Interviewer: The target is a ricin B lectin domain-containing protein from Sistotremastrum.

Target sequence: MSLTPGVYNIISVVGKRGLVAFDPKHGAPVSSAPHMVVPFSDDKARFQITPTNQGKTYTISNLATGLFINPNNERVIFESSEYSWSIEEHSYGIWKIKTSEKQHSVIKVSAMKIVSPTPVFLREEEGNPLEVWLLVRVG

Starting binder: MSKEEIIETAEELFKDGPYDLPEYFKKAIESGDAKQLQYEIENNKEAPPVDKFAARMLLRQLKKLLQ

The two are predicted to dock like this:
């Protein structure tokens, strides 16, 4: 079952932190932040998810910046070039966002209790709840 | 996941509910027996399905630790 193309909030199931483009620069890290710091209605917290490779993968871009999220070592950063993510539904409305290379890594929240924006991680999949996201369509 | 990570994750996952689930995770770690924890997760009628799914993921991590 494919993910409907559209604009999304990308929200950690643990701590309910959203992915954000807090620093709107090319090369800046993709971070997570509580909705009280960056509201889910803010374009900085909103991402266009667009299918590619016949719906097998997706690009993910930020509405505020127009930049795409890309893996860079253990981080996720904003770049002008597209990257094709594997987005897999794990269970009812709960998704993993994985690199598409042979050796997959998942986007994982790095902080649960910290108020300030904190960069997210790429790690090997372990099957823990820090690795899964709610994708909430807003447009 | 470490014992500390499991407990911290459980506390954050269930921080807003009137649930005793973080305490059941602690008890399971201390006793080495996850049976009561598993029962409490499956029979919690207040938690949304997404939170129960995340709790099951965390239980699986705890069971690996106890092996």
């Amino acid at each position: 079952m494919s993910l409907t193309p559209g604009v999304y909030n990308i929200i950690s199931v643990v701590g309910k932190r959203g992915l954000v483009a807090f620093d709107p620069k090319h090369g800046a890290p993709v971070s997570s932040a509580p909705h009280m710091v960056v509201p889910f209605s803010d374009d900085k917290a909103r991402f266009q998810i667009t299918p590619t490779n016949q719906g097998k993968t997706y690009t993910i871009s930020n509405l505020a910046t127009g930049l795409f999220i890309n893996p860079n070592n253990e981080r996720v950063i904003f770049e002008s070039s597209e990257y094709s993510w594997s987005i897999e539904e794990h269970s009812y409305g709960i998704w993993k966002i994985k690199t598409s290379e042979k050796q997959h890594s998942v986007i994982k929240v790095s902080a649960m209790k910290i108020v300030s924006p904190t960069p997210v991680f790429l790690r090997e999949e372990e099957g823990n709840p820090l690795e899964v996201w709610l994708l909430v369509r807003v447009g | 996941m470490s014992k500390e990570e499991i407990i911290e994750t459980a506390e954050e996952l269930f921080k807003d509910g009137p649930y005793d689930l973080p305490e059941y995770f602690k008890k399971a770690i201390e006793s080495g027996d996850a049976k009561q924890l598993q029962y409490e997760i499956e029979n919690n009628k207040e938690a949304p399905p997404v939170d129960k799914f995340a709790a099951r993921m965390l239980l699986r991590q705890l069971k690996k630790l106890l092996q």

Designer: All structures and changes in binding here are predictions, not measurements.

Interviewer: What does Glu12→Asp do in the binder's first helix?

Designer: It brings a predicted loss. Glu12 rests against the target's Lys113, whereas aspartate lies against target Val14 instead. The negative charge is kept but the side chain is one carbon shorter, which suggests that reach matters here. The starting binder remains the current lead.

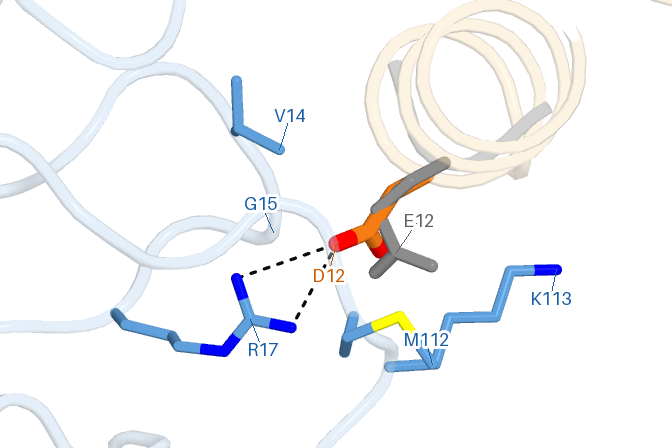
Binder Glu12→Asp, with the old side chain in gray, the new one in orange, and target residues including Val14, Met112 and Lys113 in blue. Here and below, any dashes link polar atoms that lie close in one sampled model; a bond that most other predictions lack is treated as absent in the text.

Interviewer: And Glu8→Arg, a turn earlier in that helix?

Designer: Predicted binding is essentially unchanged. Glu8 only grazes target Met112, and arginine does little more, brushing Ala111 and Met112. Binder Thr9 also picks up a contact with target Leu130. Position 8 seems too peripheral for even a charge reversal to matter much, and the substitution is not kept.

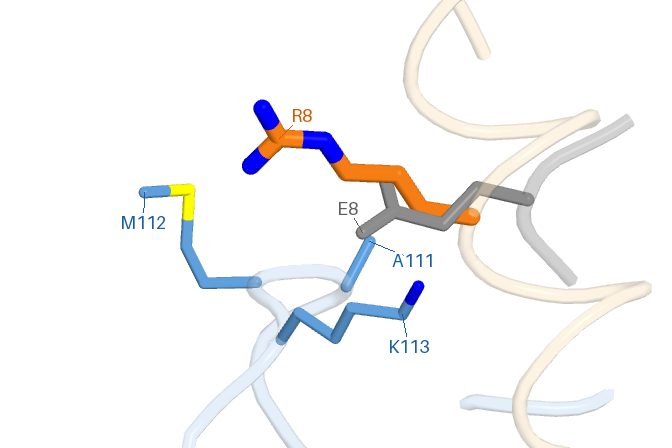
Binder Glu8→Arg, shown with target Ala111, Met112 and Lys113.

Interviewer: How does Thr9→Met fare, next door?

Designer: The predicted effect is strongly negative, so threonine stays. Thr9 sits against target Val14, and methionine keeps that contact while extending to Met112, Pro129 and Leu130. Those added contacts don't explain the loss. Possibly the long side chain crowds a space better suited to a compact one.

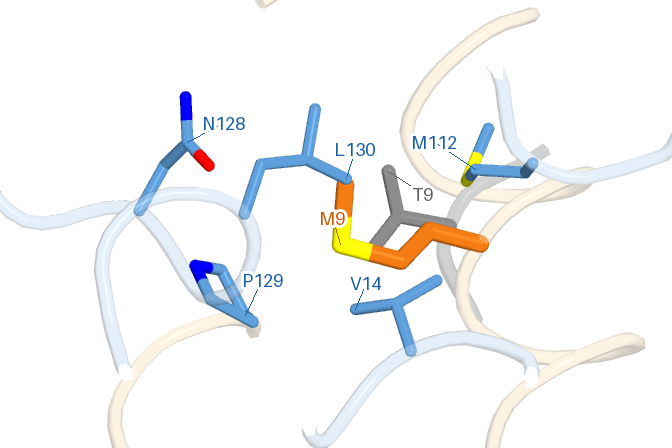
Binder Thr9→Met among target residues including Val14, Met112, Pro129 and Leu130.

Interviewer: What about Glu12→Lys?

Designer: That candidate shows a large predicted loss and is dropped. Where glutamate lies against target Lys113, the new lysine cannot be placed reliably. Repulsion between two positive side chains is a plausible cause, though there is no dependable geometry to support it.

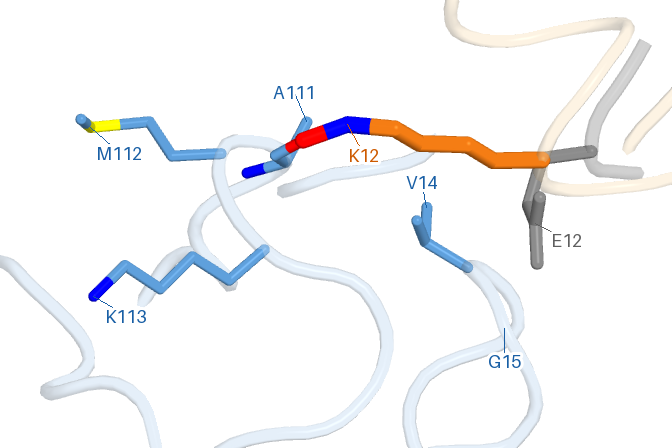
Binder Glu12→Lys, with target Val14, Met112 and Lys113 among the residues drawn.

Interviewer: And Glu12→Gln at the same position?

Designer: The predicted effect is neutral. Glutamine trades the contact with target Lys113 for one with Val14 and a hydrogen bond to the backbone of Ala111, while binder Leu13 meets target Val13. Since glutamine has glutamate's length without its charge, I infer that length matters more here than being negative. The current lead keeps Glu12.

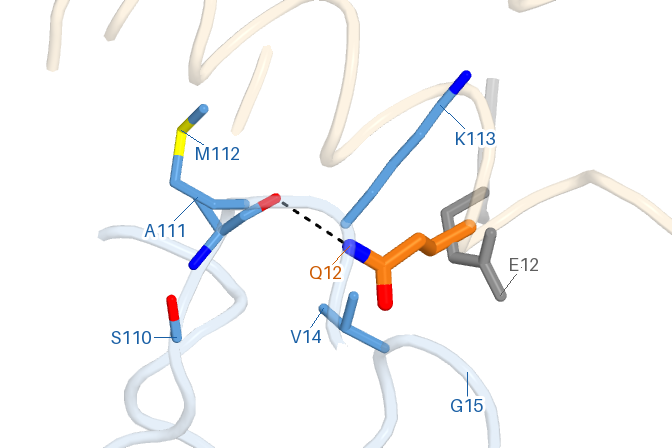
Binder Glu12→Gln beside target residues including Val14, Ala111 and Lys113.

Interviewer: What happens with Met1→Ser, in the loop that begins the binder?

Designer: There is a predicted loss, and Met1 is retained. Methionine leans on target Asn128, and serine hydrogen-bonds to it instead, with binder Thr9 also reaching target Met112. A hydrogen bond at a chain end probably competes with water, so it may not repay the packing that methionine provides.

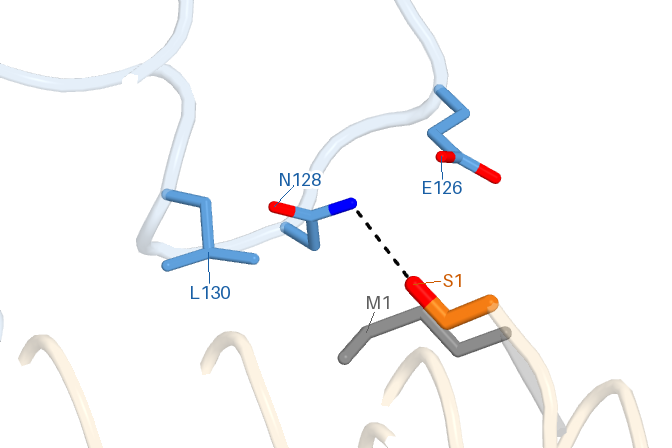
Binder Met1→Ser with target Glu126, Asn128 and Leu130.

Interviewer: In the first helix, what does Leu13→His give?

Designer: A large predicted loss, so leucine stays. Leu13 only skims target Val13 and Val14, and the placement of histidine is uncertain. A polar ring may be a poor match in shape and chemistry for those aliphatic neighbors. A light contact evidently doesn't mean a position is free to change.

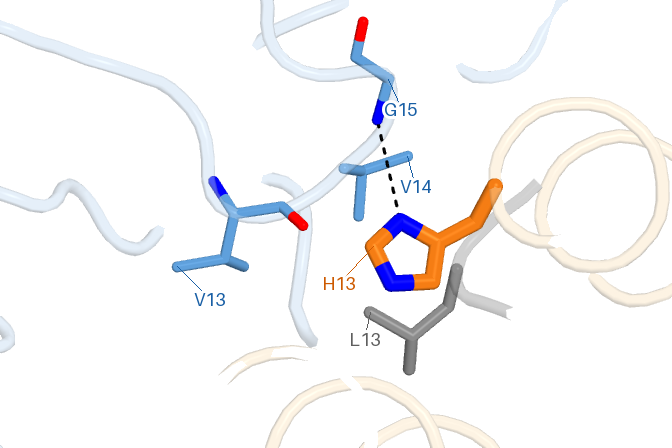
Binder Leu13→His near target Val13, Val14 and Gly15.

Interviewer: How about Glu11→Tyr, on the same helix?

Designer: It makes no real difference to predicted binding. Glu11 forms a salt bridge with target Lys113, which tyrosine hardly reaches. That suggests the bridge contributes little, as is common for charge pairs open to water. The current lead is unchanged.

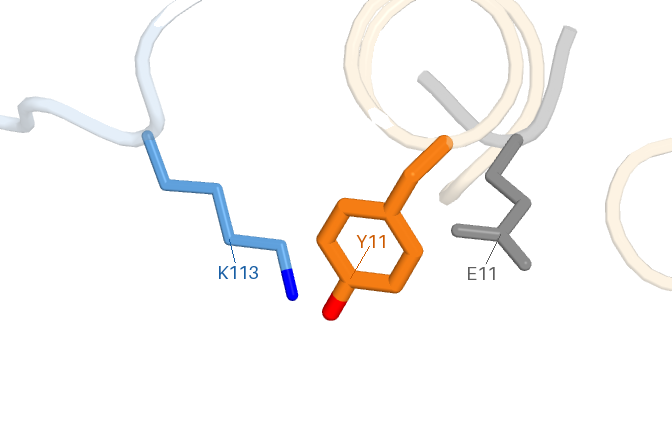
Binder Glu11→Tyr and target Lys113.

Interviewer: What is the outcome for Leu13→Phe?

Designer: The predicted effect is sharply negative, and the candidate is set aside. Leucine's faint contact with target Val13 and Val14 gives way to a ring with no well-defined position. Phenylalanine is hydrophobic too, so polarity alone can't account for both results at this position. Ring size or rigidity is a likelier shared problem.

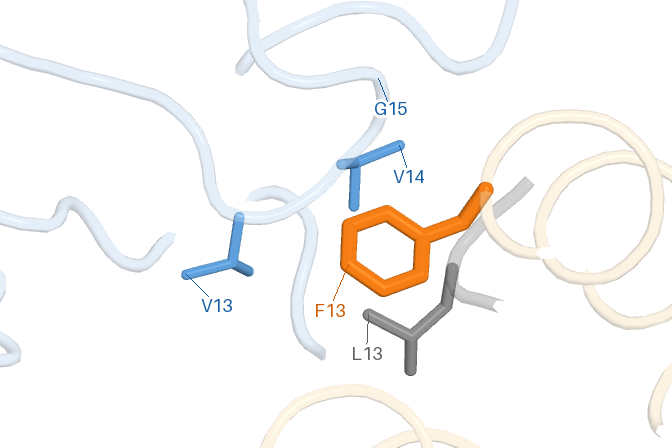
Binder Leu13→Phe alongside target Val13, Val14 and Gly15.

Interviewer: Moving to the fourth helix, what does Phe53→Glu do?

Designer: It yields a predicted gain. Phe53 lies against target His90, Ser91 and Ile94. Glutamate keeps those contacts, touches Tyr92 and makes a hydrogen bond to His90. Elsewhere, binder Met57 now meets target His90, and binder Thr9 meets target Met112. My reading is that this partly polar patch suits a side chain that can pack with its carbon stem and accept a hydrogen bond at its tip. This candidate becomes the current lead.

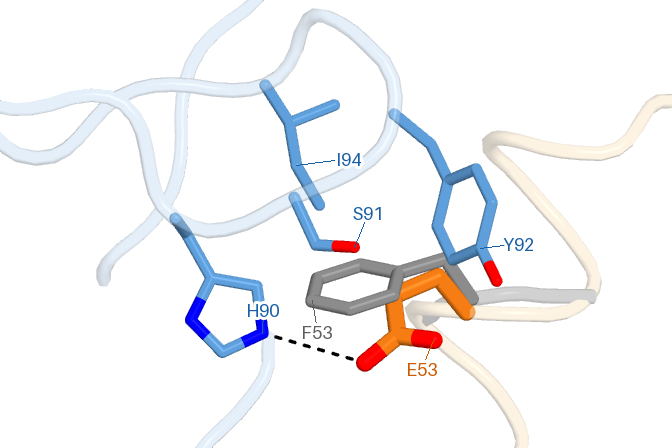
Binder Phe53→Glu with target His90, Ser91, Tyr92 and Ile94.

Interviewer: With Glu53 in place, what about Pro22→Leu in the second helix?

Designer: Neither a gain nor a loss is predicted. Proline has no lasting contact with the target, and nor does leucine. Binder Pro49 gains a contact with target Tyr92 and binder Gln61 a hydrogen bond to the backbone of target Gly127, while binder Thr9 leaves target Met112. These shifts appear to amount to little, and Pro22 stays.

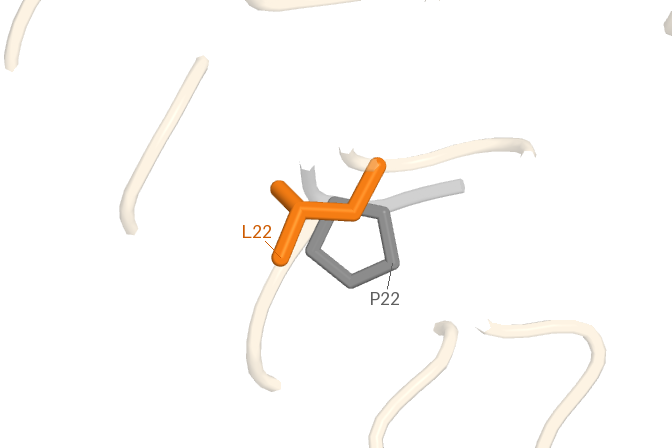
Binder Pro22→Leu, with no target residue near enough to draw.

Interviewer: How does Glu12→Gln behave in this background?

Designer: Its predicted effect is again neutral. In the current lead, Glu12 nestles against target Val14, Gly15 and Met112. Glutamine touches Val14 and Lys113 and hydrogen-bonds to the Ala111 backbone. Binder Glu5 also reaches target Ala111, while binder Thr9 loses target Met112. It looks like an even exchange between side chains of similar length, and glutamate is kept.

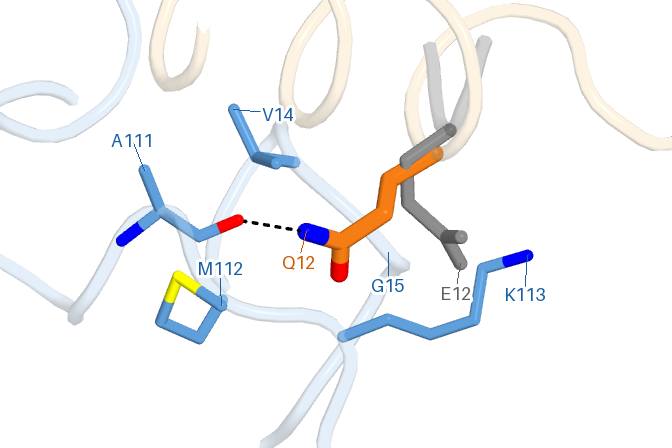
Binder Glu12→Gln with target Val14, Gly15, Ala111, Met112 and Lys113.

Interviewer: What comes of Tyr19→His, in the loop after the first helix?

Designer: The predicted effect is positive. Neither residue holds a steady contact with the target, so direct contacts don't explain it. Binder Leu13 does now settle against target Val14, which could mean that the loop influences how the first helix sits. His19 joins Glu53 in the current lead.

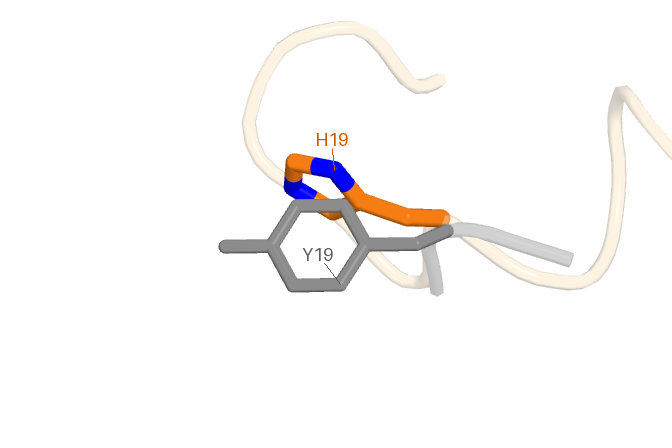
Binder Tyr19→His, with no target residue close enough to appear.

Interviewer: And Asn44→Ser, in another binder loop?

Designer: Predicted binding stays about level. Neither asparagine nor serine engages the target consistently, and no contacts shift elsewhere. Exchanging small polar residues away from the interface seems to matter little here, so the current lead keeps Asn44.

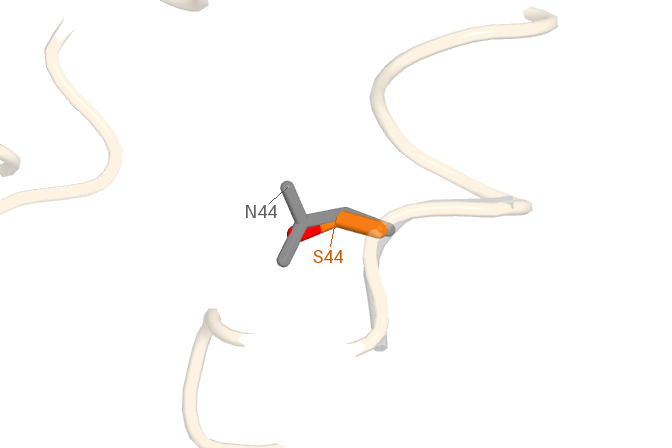
Binder Asn44→Ser, too far from the target for any of its residues to be drawn.

Interviewer: What does Pro22→Leu do now that His19 is present?

Designer: Once more there is no appreciable predicted change. Position 22 still lacks a stable target contact with either side chain. Binder Leu13 loses its contact with target Val14 at no evident cost, which cautions against crediting that contact alone for the predicted gain from His19. Proline is retained.

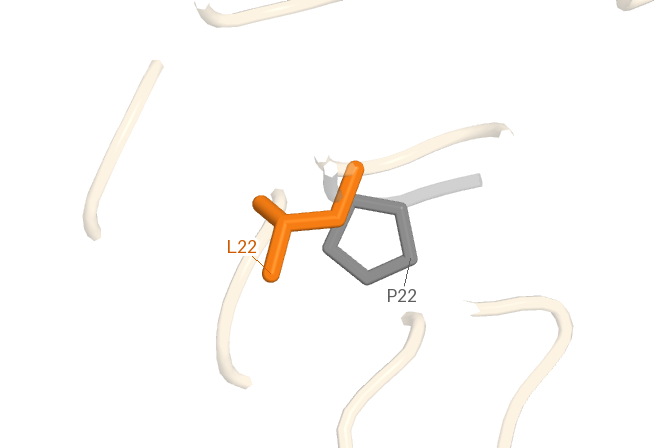
Binder Pro22→Leu, without any target residue in drawing range.

Interviewer: How does Leu58→Tyr turn out, in the fourth helix?

Designer: It produces a large predicted loss and is not adopted. Leu58 rests on target Pro129, a natural pairing of nonpolar surfaces, while tyrosine has no reliable placement. The larger ring and its hydroxyl may not fit there, although one substitution can't separate bulk from polarity.

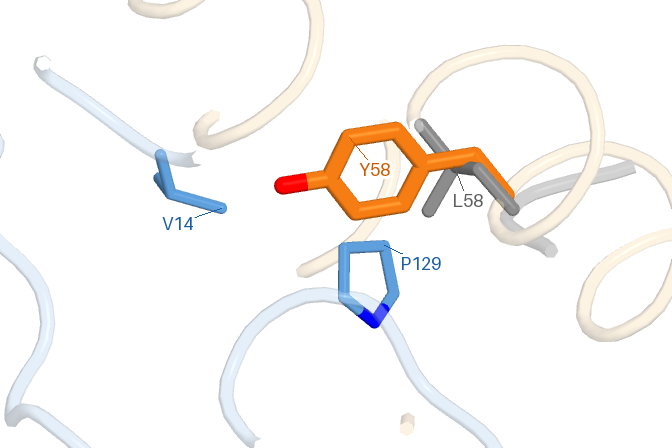
Binder Leu58→Tyr with target Val14 and Pro129.

Interviewer: What about Leu13→Tyr?

Designer: A steep loss is predicted. Leucine now sits against target Val14, and tyrosine touches both Val13 and Val14. However, binder Glu12 loses its own contact with target Val14, and the salt bridge from binder Asp51 to target Lys16 disappears. The ring seems to make room for itself at the expense of other contacts, so Leu13 remains.

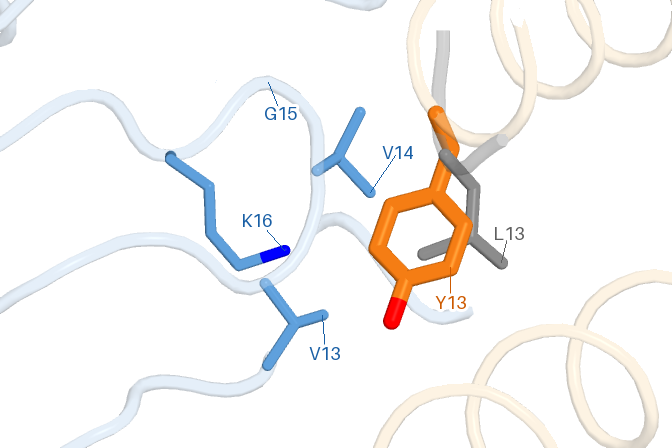
Binder Leu13→Tyr beside target Val13, Val14, Gly15 and Lys16.

Interviewer: And Glu53→Phe, which restores the starting residue?

Designer: The predicted effect is negative. Phenylalanine lies against target Ser91, Tyr92 and Ile94, but gives up glutamate's hydrogen bond and packing with His90. Binder Met57 also loses target His90 and binder Leu13 loses target Val14, though binder Val50 gains target Val13. This reversal supports the idea that engaging His90 is useful, and Glu53 stays.

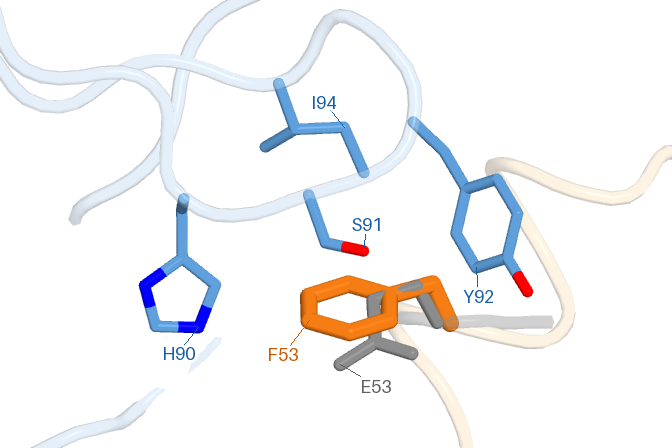
Binder Glu53→Phe with target His90, Ser91, Tyr92 and Ile94.

Interviewer: What does Leu13→Phe give on the current lead?

Designer: The predicted loss is large here too, and leucine is kept. Phenylalanine contacts target Val13 in place of Val14. With histidine, tyrosine and phenylalanine all faring so poorly despite their different polarities, the simplest inference is that this site accommodates a branched aliphatic side chain much better than a flat ring.

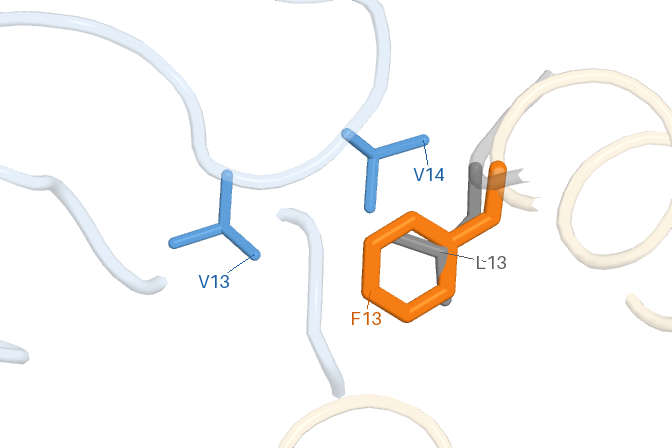
Binder Leu13→Phe next to target Val13 and Val14.

Interviewer: Which design comes out best overall?

Designer: The one carrying Tyr19→His/Phe53→Glu. It shows a large predicted gain over the starting binder, and its interface is modelled with confidence.

Final binder: MSKEEIIETAEELFKDGPHDLPEYFKKAIESGDAKQLQYEIENNKEAPPVDKEAARMLLRQLKKLLQ

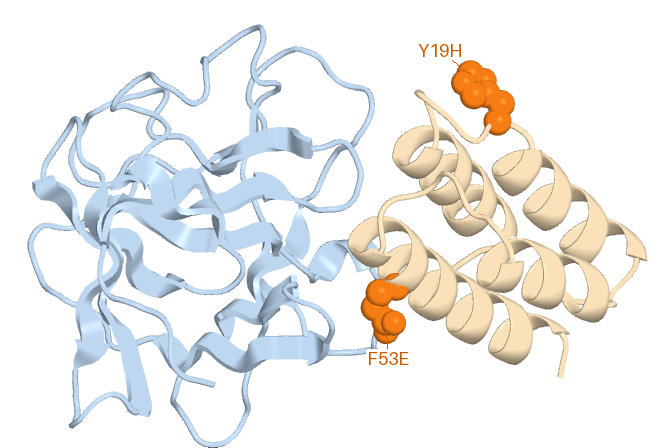
The whole final complex, with the target in pale blue, the binder in pale orange and the side chains from Tyr19→His/Phe53→Glu as orange spheres.

Interviewer: So what does this target want from a binder?

Designer: The predictions favor an interface carried by the binder's first and fourth helices. On the first, they favor a compact Thr9 against target Val14 and Met112, an aliphatic Leu13 against target Val14, and a side chain of glutamate's length at position 12, where glutamine serves about equally. Positions 8 and 11, beside target Met112 and Lys113, each tolerate the one substitution tried.

On the fourth helix, they favor glutamate at 53, able to hydrogen-bond to target His90, and leucine at 58 against target Pro129. In the modelled complex, binder Val50 also covers target Ile94 and Leu134, binder Asp51 pairs with target Lys16, binder Met57 lies across target His90, Gly127 to Pro129 and Val132, and binder Gln61 hydrogen-bonds to the target backbone at Glu126 and Gly127. Those binder positions are never varied, so their preferences remain open. Outside the helices, methionine is favored over serine at position 1, and histidine over tyrosine at 19, apparently through an indirect effect.

The predictions disfavor rings at 13, tyrosine at 58, methionine at 9, and lysine or, less severely, aspartate at 12. Several of these touch more of the target and still bring a predicted loss, so a side chain's fit appears to be a better guide than how much of the target it reaches.